The starting design was a 121-residue nanobody that lay across the β-strands of its target, a sequence from a Streptomyces serine/threonine protein kinase.

Target: MSDTATVAPGSDGGDVPEGYLGVWDARVDGAGTHRLTLTQGRVGDRVLTLVADGADHHCVYAASLARKPDAEGPLRLTATTVTSGAPLSSCAPGNPTTLALVPDGHLRQTGQPGTTAVTYSRSGSG

Starting design: EVQLVESGGGLVQPGGSLTLSCAASGSGFLILEIAWYRQAPGKKRELVAGITDLGKTFYMDSVKGRFTISRDNAKNSVYLQMNSLRAEDTAVYYCTAMAFNRKGNTLPDYWGQGTLVTVSS

Backbone model:
Amino acid sequence: MSDTATVAPGSDGGDVPEGYLGVWDARVDGAGTHRLTLTQGRVGDRVLTLVADGADHHCVYAASLARKPDAEGPLRLTATTVTSGAPLSSCAPGNPTTLALVPDGHLRQTGQPGTTAVTYSRSGSG
Amino acid sequence: EVQLVESGGGLVQPGGSLTLSCAASGSGFLILEIAWYRQAPGKKRELVAGITDLGKTFYMDSVKGRFTISRDNAKNSVYLQMNSLRAEDTAVYYCTAMAFNRKGNTLPDYWGQGTLVTVSS
């Protein structure tokens, strides 16, 4: 397991609007939870880590920023890759998603048409 | 920064038990989970067990029912109780932390030095 290179914010800055950065939590169907962490980067950089927990699995996914967002988003992310899992066989890579801040301060993750959006609340990040 | 110190490794017979400890220290970070990985000779590192900051535990299939992870927040410590040990559990065990660094706005993985567990008759 290794880290990817991060973009140095002081040189060129990053492409992720500041209101998106931090840790976001959601409950998903059943007893499952998602923890989504957004970090600063430029297009092509890994900016998303998603921890998906269910009764029988713990999966960590990563995704990169696929396009430069407008000042308010949305963020368009690549398909996810699996960085770790227990069991790994229960962790399938996901399709590309889009993240948008909604006016009430939640973060909405949408995927392919016809899939259910996931709404996240900000956790204890700054 | 986050610092992780493992202890508790050693030599044990098959069927025996051993408790690994991981003491975590550091400030300026939100620790999202602490997990144990292991690496046996000639094999890739693999996730063994972990516990999130919200208390959710998780285990690789081969250790479920034999290993138990627990957390003592007062001591900033995480414990891996390993029972019914088998020869294939022989490995260097690493404590790791996934943590959000608010200053750098990054999600670094922190690794301890490792502690050797040998299961041999």
């Amino acid at each position: 397991m290794s880290d990817t290179a991060t973009v140095a914010p002081g040189s060129d800055g990053g492409d992720v609007p500041e209101g998106y950065l931090g840790v976001w939590d959601a409950r998903v169907d059943g007893a499952g939870t998602h923890r989504l962490t957004l970090t600063q980067g430029r297009v092509g950089d890994r900016v998303l880590t998603l921890v998906a927990d269910g009764a029988d699995h713990h999966c960590v996914y990563a995704a990169s920023l696929a396009r430069k967002p407008d000042a308010e988003g949305p963020l368009r992310l690549t398909a996810t890759t699996v960085t770790s899992g227990a069991p790994l066989s229960s962790c399938a890579p996901g399709n590309p998603t889009t993240l948008a801040l909604v006016p009430d301060g939640h973060l909405r993750q949408t995927g392919q048409p016809g899939t259910t959006a996931v709404t996240y609340s900000r956790s204890g990040s700054g | 920064e986050v610092q992780l110190v493992e202890s508790g490794g050693g030599l044990v017979q098959p069927g025996g038990s051993l408790t690994l400890s991981c003491a975590a220290s550091g400030s300026g970070f939100l620790i999202l989970e602490i997990a144990w990985y292991r690496q046996a000779p000639g094999k890739k590192r693999e996730l063994v067990a972990g516990i999130t900051d919200l208390g959710k535990t998780f285990y690789m299939d081969s250790v479920k029912g034999r290993f138990t992870i627990s957390r003592d927040n007062a001591k900033n410590s995480v414990y891996l109780q390993m029972n019914s040990l088998r020869a294939e559990d022989t490995a260097v065990y690493y404590c790791t932390a996934m943590a959000f660094n608010r200053k750098g706005n990054t999600l670094p993985d922190y690794w301890g030095q490792g502690t050797l567990v040998t299961v041999s008759s």

All structures and outcomes described here were computed, and none was measured. Residues are numbered sequentially along each chain, without an antibody numbering scheme.

All three binding loops took part. In CDR1, L32 rested on target V23 and E33 hydrogen-bonded to target H58. In CDR2, binder D53 formed a salt bridge with target R35, with further contacts from binder L54, K56 and F58. CDR3 laid F100, N105 and L107 on the surface, while framework L47 and D61 met target G85 and P87.

The first design carried F58→V/R102→G. F58 had lain against target H58, whereas R102 had no steady partner. The predicted verdict was a greatly impaired binder, and no reliable pose emerged. Valine may have been too short to replace the aromatic ring, but the two substitutions were not separated.

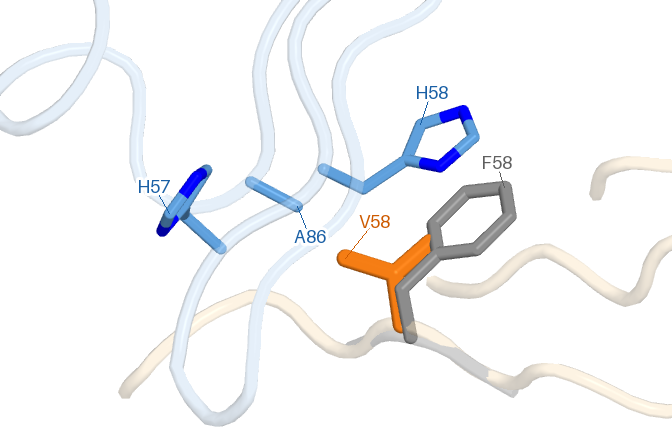
F58→V laid onto the earlier pose near target H57, H58 and A86, with the old side chain gray, the new one orange and target residues blue. In every panel, a dashed line is a polar contact in that particular model; the text counts only contacts that most of the models share.

L32→F/F100→L exchanged side chains between two loops. Both old residues had touched target V23, and F100 also covered target G22, T37 and T39. When the pair was introduced, the forecast for binding was severe impairment. The binder could not be placed with confidence. Lost coverage at position 100 or crowding at 32 could have been responsible.

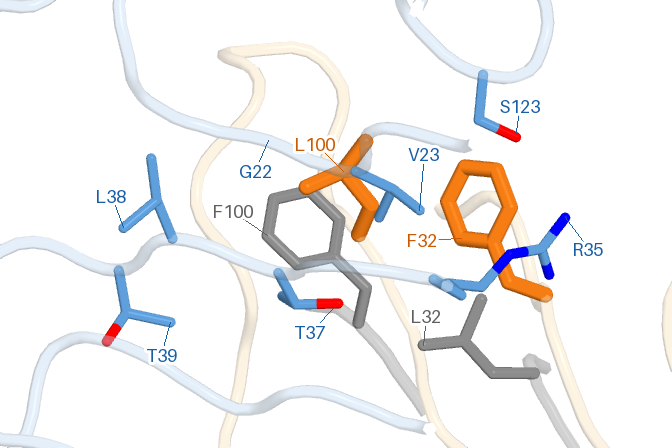
F100→L and L32→F near target G22, V23, R35, T37 and T39.

N105→Y enlarged a CDR3 residue that had leaned on target L21. With it, the binder was predicted to hold the target less tightly. The tyrosine met target D12 instead, which suggested that the ring did not settle against L21 in this background.

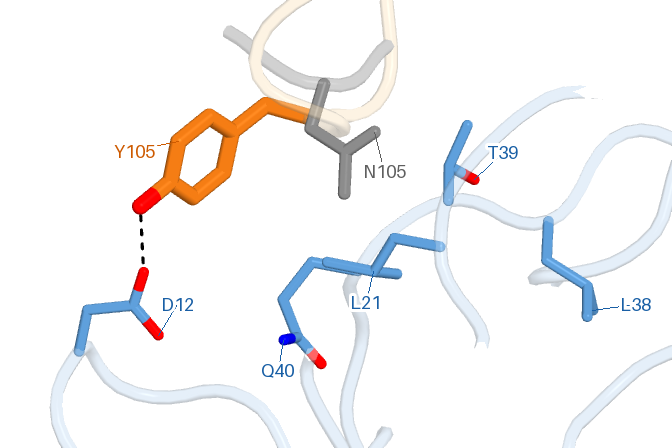
N105→Y with target D12, L21 and Q40.

E33→I replaced the hydrogen-bond partner of target H58 with a branched hydrocarbon. Against the working design, still the starting sequence, its computed binding was judged far worse. No dependable pose was found, so this version of the interface may have relied on the polar contact.

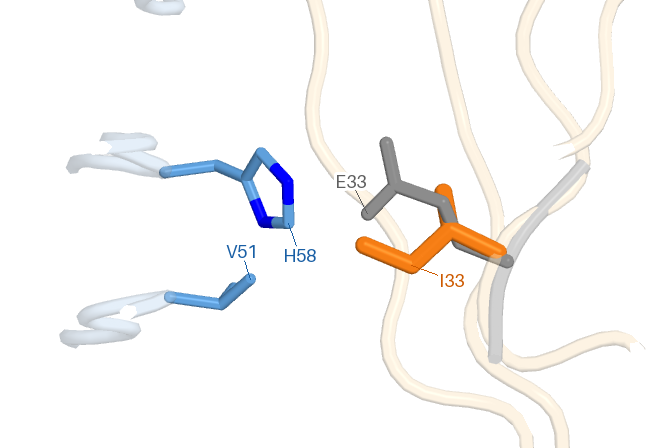
E33→I laid onto the earlier pose beside target V51 and H58.

K56→S/R102→G removed two positive charges. K56 had lain along target D53 and hydrogen-bonded to the backbone of target G54, while R102 made no lasting contact. The change decreased predicted affinity and left the pose uncertain. Serine probably lacked the reach of lysine, although a more flexible CDR3 could also have contributed.

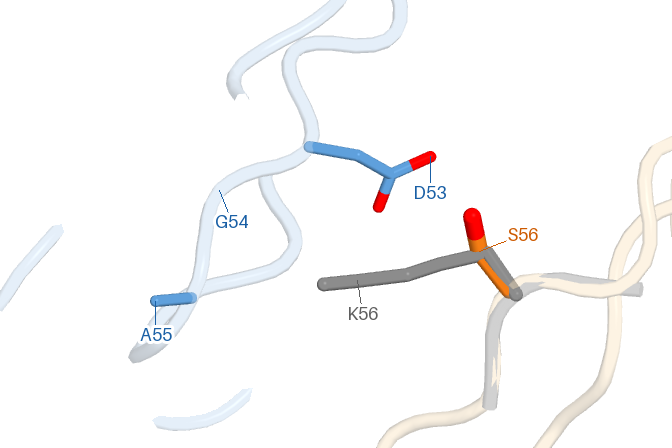
K56→S beside target D53, G54 and A55.

I34→M/N105→Y combined the tyrosine with a change in CDR1. I34 had no steady target contact, and N105 rested on target L21. The computed verdict was an improved binder, and this became the working design. Y105 now stayed on target L21 and made a backbone-to-backbone hydrogen bond with target Q40, while binder F58 gained target A86. M34 itself made no steady contact. Since the tyrosine alone had been unfavorable, the methionine probably helped indirectly, perhaps by adjusting how the loops sat.

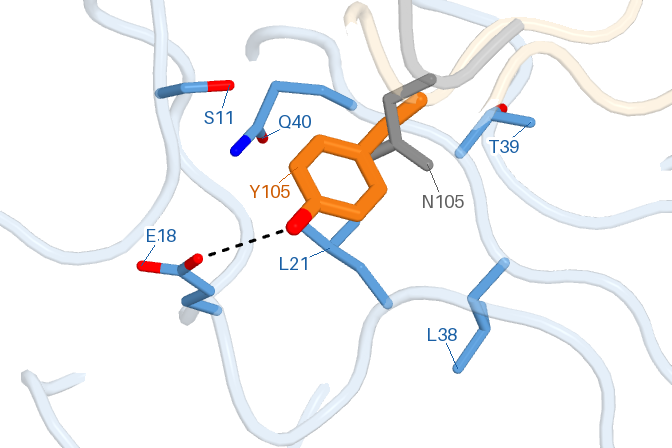
N105→Y among target E18, L21, T39 and Q40.

L107→T shortened a CDR3 side chain that had nestled against target T37 and T49. Once it was introduced, modelled binding was severely impaired. The threonine held neither partner. Leucine's longer, nonpolar side chain was probably better able to reach the methyl groups of the target threonines.

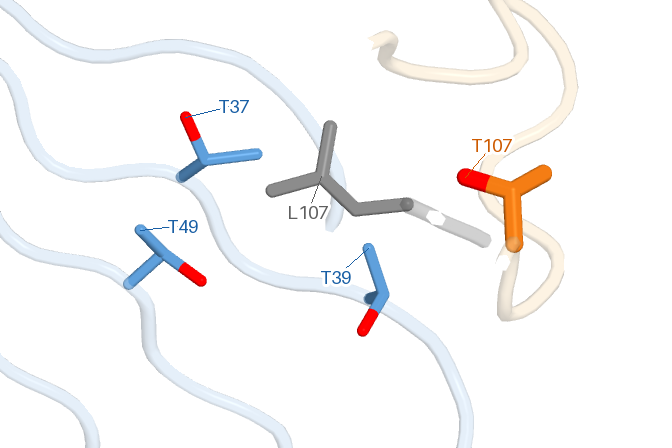
L107→T near target T37, T39 and T49.

L54→R/G104→K added two positive charges. L54 had rested on target R35, and G104 had only grazed target Q40. With both substitutions, the binder was expected to bind more tightly, and both were carried forward. R54 formed a salt bridge with target D25, and binder M98 gained contact with target V51, while K104 found no steady partner. The salt bridge plausibly outweighed repulsion from nearby target R35, though the arginine was not tested alone.

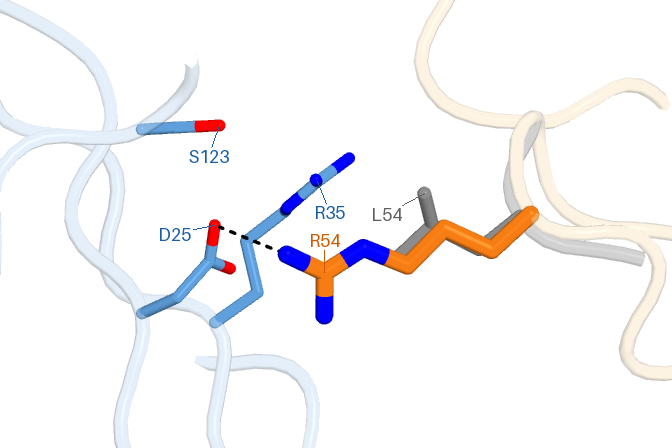
L54→R beside target D25, R35 and S123.

Y59→I/L107→S altered a tyrosine that brushed target A86 and the leucine lying on target T37 and T49. Compared with the working design, its predicted binding was far worse. The binder adopted a different pose, in which S107 merely skimmed target A86 and I59 had no stable contact. Loss of the leucine's packing was a likely cause, but position 59 may have shared in the effect.

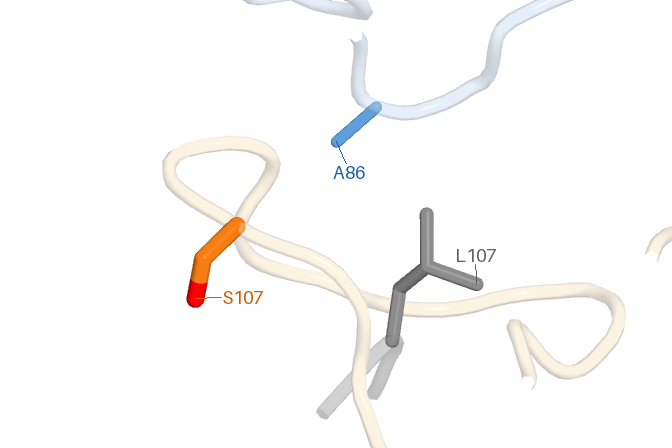
L107→S near target A86, with the old binder laid onto the new pose.

E33→I was then made in the current working design, where the glutamate still hydrogen-bonded to target H58. Within this binder, the change increased predicted affinity, and it was kept. I33 settled against target V51, although binder L32 lost target V23 and binder M98 lost target V51 and V60. The same substitution had been very unfavorable in the starting design. Possibly the contacts acquired since then held the pose well enough for nonpolar packing to replace the hydrogen bond.

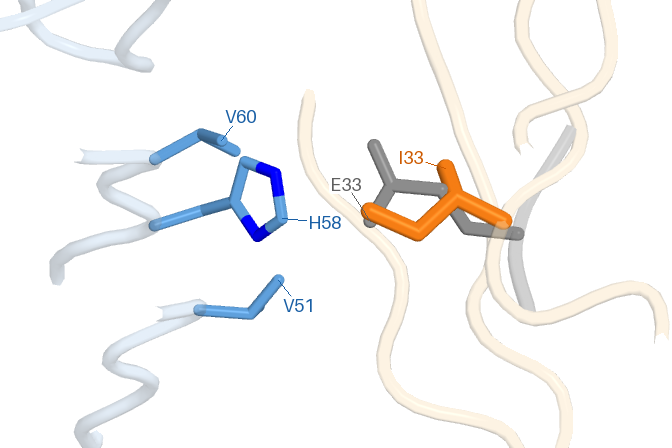
E33→I with target V51, H58 and V60.

T106→H/L107→T changed neighbors in CDR3. T106 had lightly touched target T39, and L107 spanned target T37 and T49. The predicted verdict was an impaired binder. H106 remained at the fringe of target T39, and T107 kept only target T37, again suggesting that threonine was too short for this site.

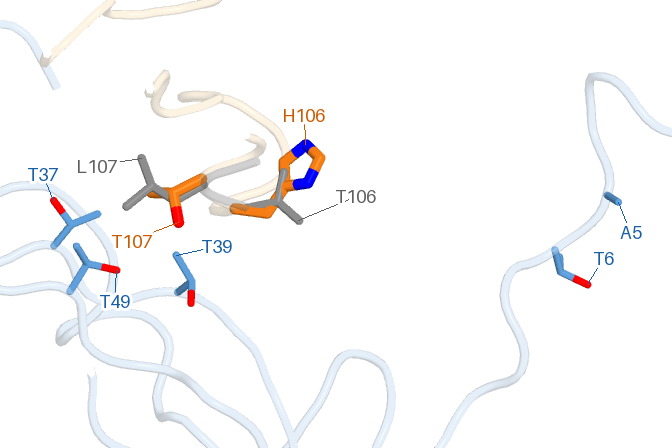
L107→T and T106→H near target T37, T39 and T49.

Y59→F removed the hydroxyl from a residue in glancing contact with target A86. When it was introduced, computed binding was essentially unchanged, and the working design kept its tyrosine. Phenylalanine made the same faint contact, so the hydroxyl seemed to contribute little.

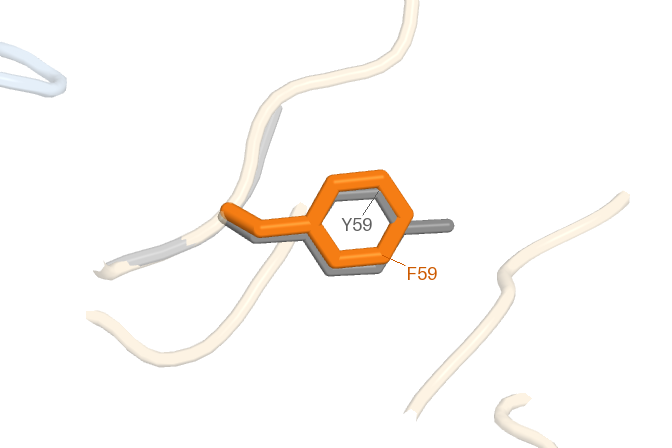
Y59→F, with no target residue close enough to be drawn.

Y59→F/M98→P paired that substitution with proline in place of a methionine that lay on target T49. With these changes, the binder was predicted to bind far less tightly, and it had no reliable pose. Because Y59→F alone had been neutral, proline was the probable cause. It both shortens the side chain and constrains the backbone, and so may have distorted the base of CDR3.

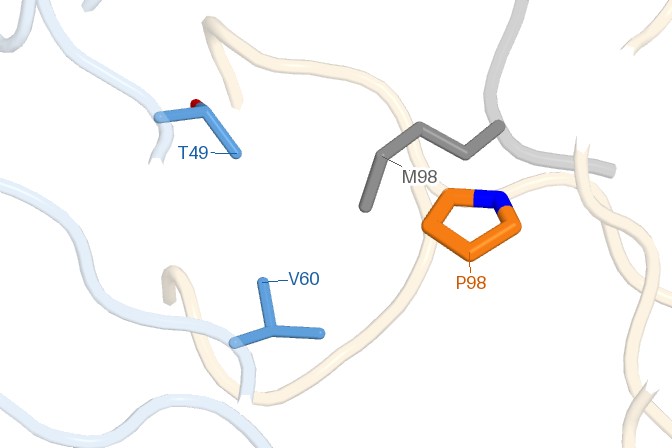
M98→P laid onto the earlier pose near target T49 and V60.

F58→S/K104→T replaced the ring that met target H58 and A86, along with a lysine at the edge of target Q40. Set against the working design, its modelled binding was judged much worse. S58 still touched target H58 but lost A86, and T104 had no steady contact. Both designs that shrank F58 thus fared badly, which suggested a need for the ring, although neither isolated it.

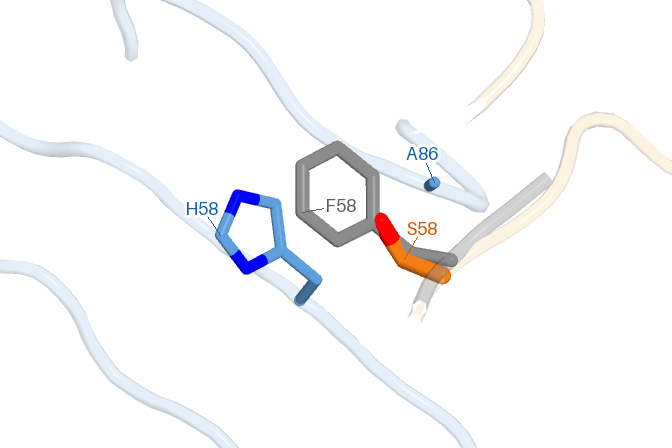
F58→S beside target H58 and A86.

R54→L/Y105→K replaced the arginine paired with target D25 and the tyrosine that engaged target L21 and Q40. The change sharply decreased predicted affinity, and no pose could be assigned with confidence. Losing the salt bridge, the aromatic packing or both could have accounted for this.

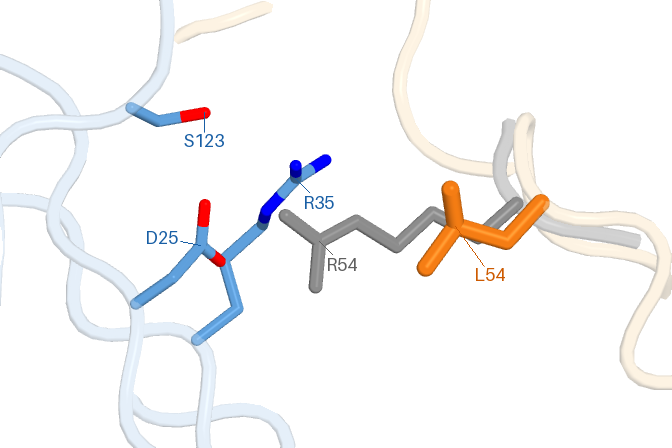
R54→L laid onto the earlier pose near target D25, R35 and S123.

L107→H put a polar ring where leucine had contacted target T37 and T49. The computed verdict was a weaker binder. Yet histidine kept both partners, added target T39 and hydrogen-bonded to target T37, while binder Y105 gained target G22. The contacts therefore did not explain the result. One possibility was that stripping water from the ring cost more than its new interactions repaid.

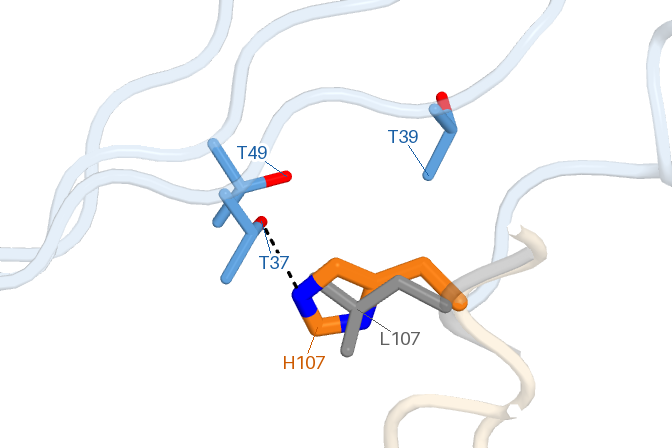
L107→H among target T37, T39 and T49.

The best design overall carried E33→I/I34→M/L54→R/G104→K/N105→Y. Its predicted binding was far better than that of the starting design, and its interface was modelled with confidence.

Final design: EVQLVESGGGLVQPGGSLTLSCAASGSGFLILIMAWYRQAPGKKRELVAGITDRGKTFYMDSVKGRFTISRDNAKNSVYLQMNSLRAEDTAVYYCTAMAFNRKKYTLPDYWGQGTLVTVSS

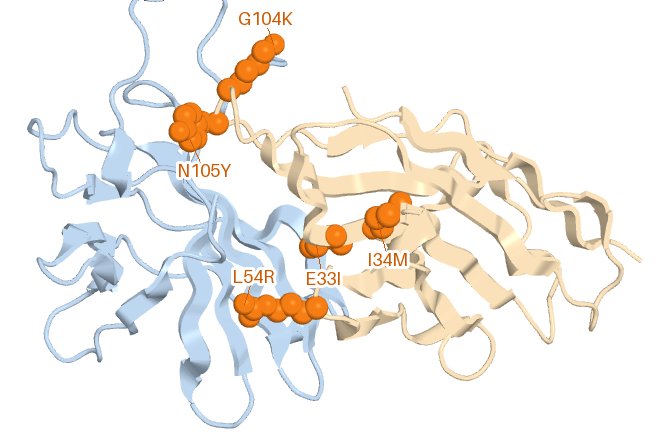
The final complex, with the target pale blue, the binder pale orange and the side chains that differ from the start as orange spheres.

The predictions favored a binder that covered the target's strands and adjoining loops with large, mostly nonpolar side chains. In CDR3, these were M98 on target T49, F100 over target G22, V23, T37 and T39, and L107 across target T37 and T49. In CDR2, aromatic F58 lay against target H58 and A86. Charged residues in that loop completed the interface: binder D53 paired with target R35, binder R54 paired with target D25, and binder K56 reached target D53 and G54.

Some preferences depended on context. Binder Y105, on target L21, was favored only together with M34, and binder I33, on target V51, only after the other retained substitutions were present. Position 59 accepted either tyrosine or phenylalanine. The predictions disfavored short or polar residues at 107 and proline at 98. Less certainly, because the evidence came from paired substitutions, they also argued against shrinking binder K56, F58 or F100, or giving up R54 and Y105 together.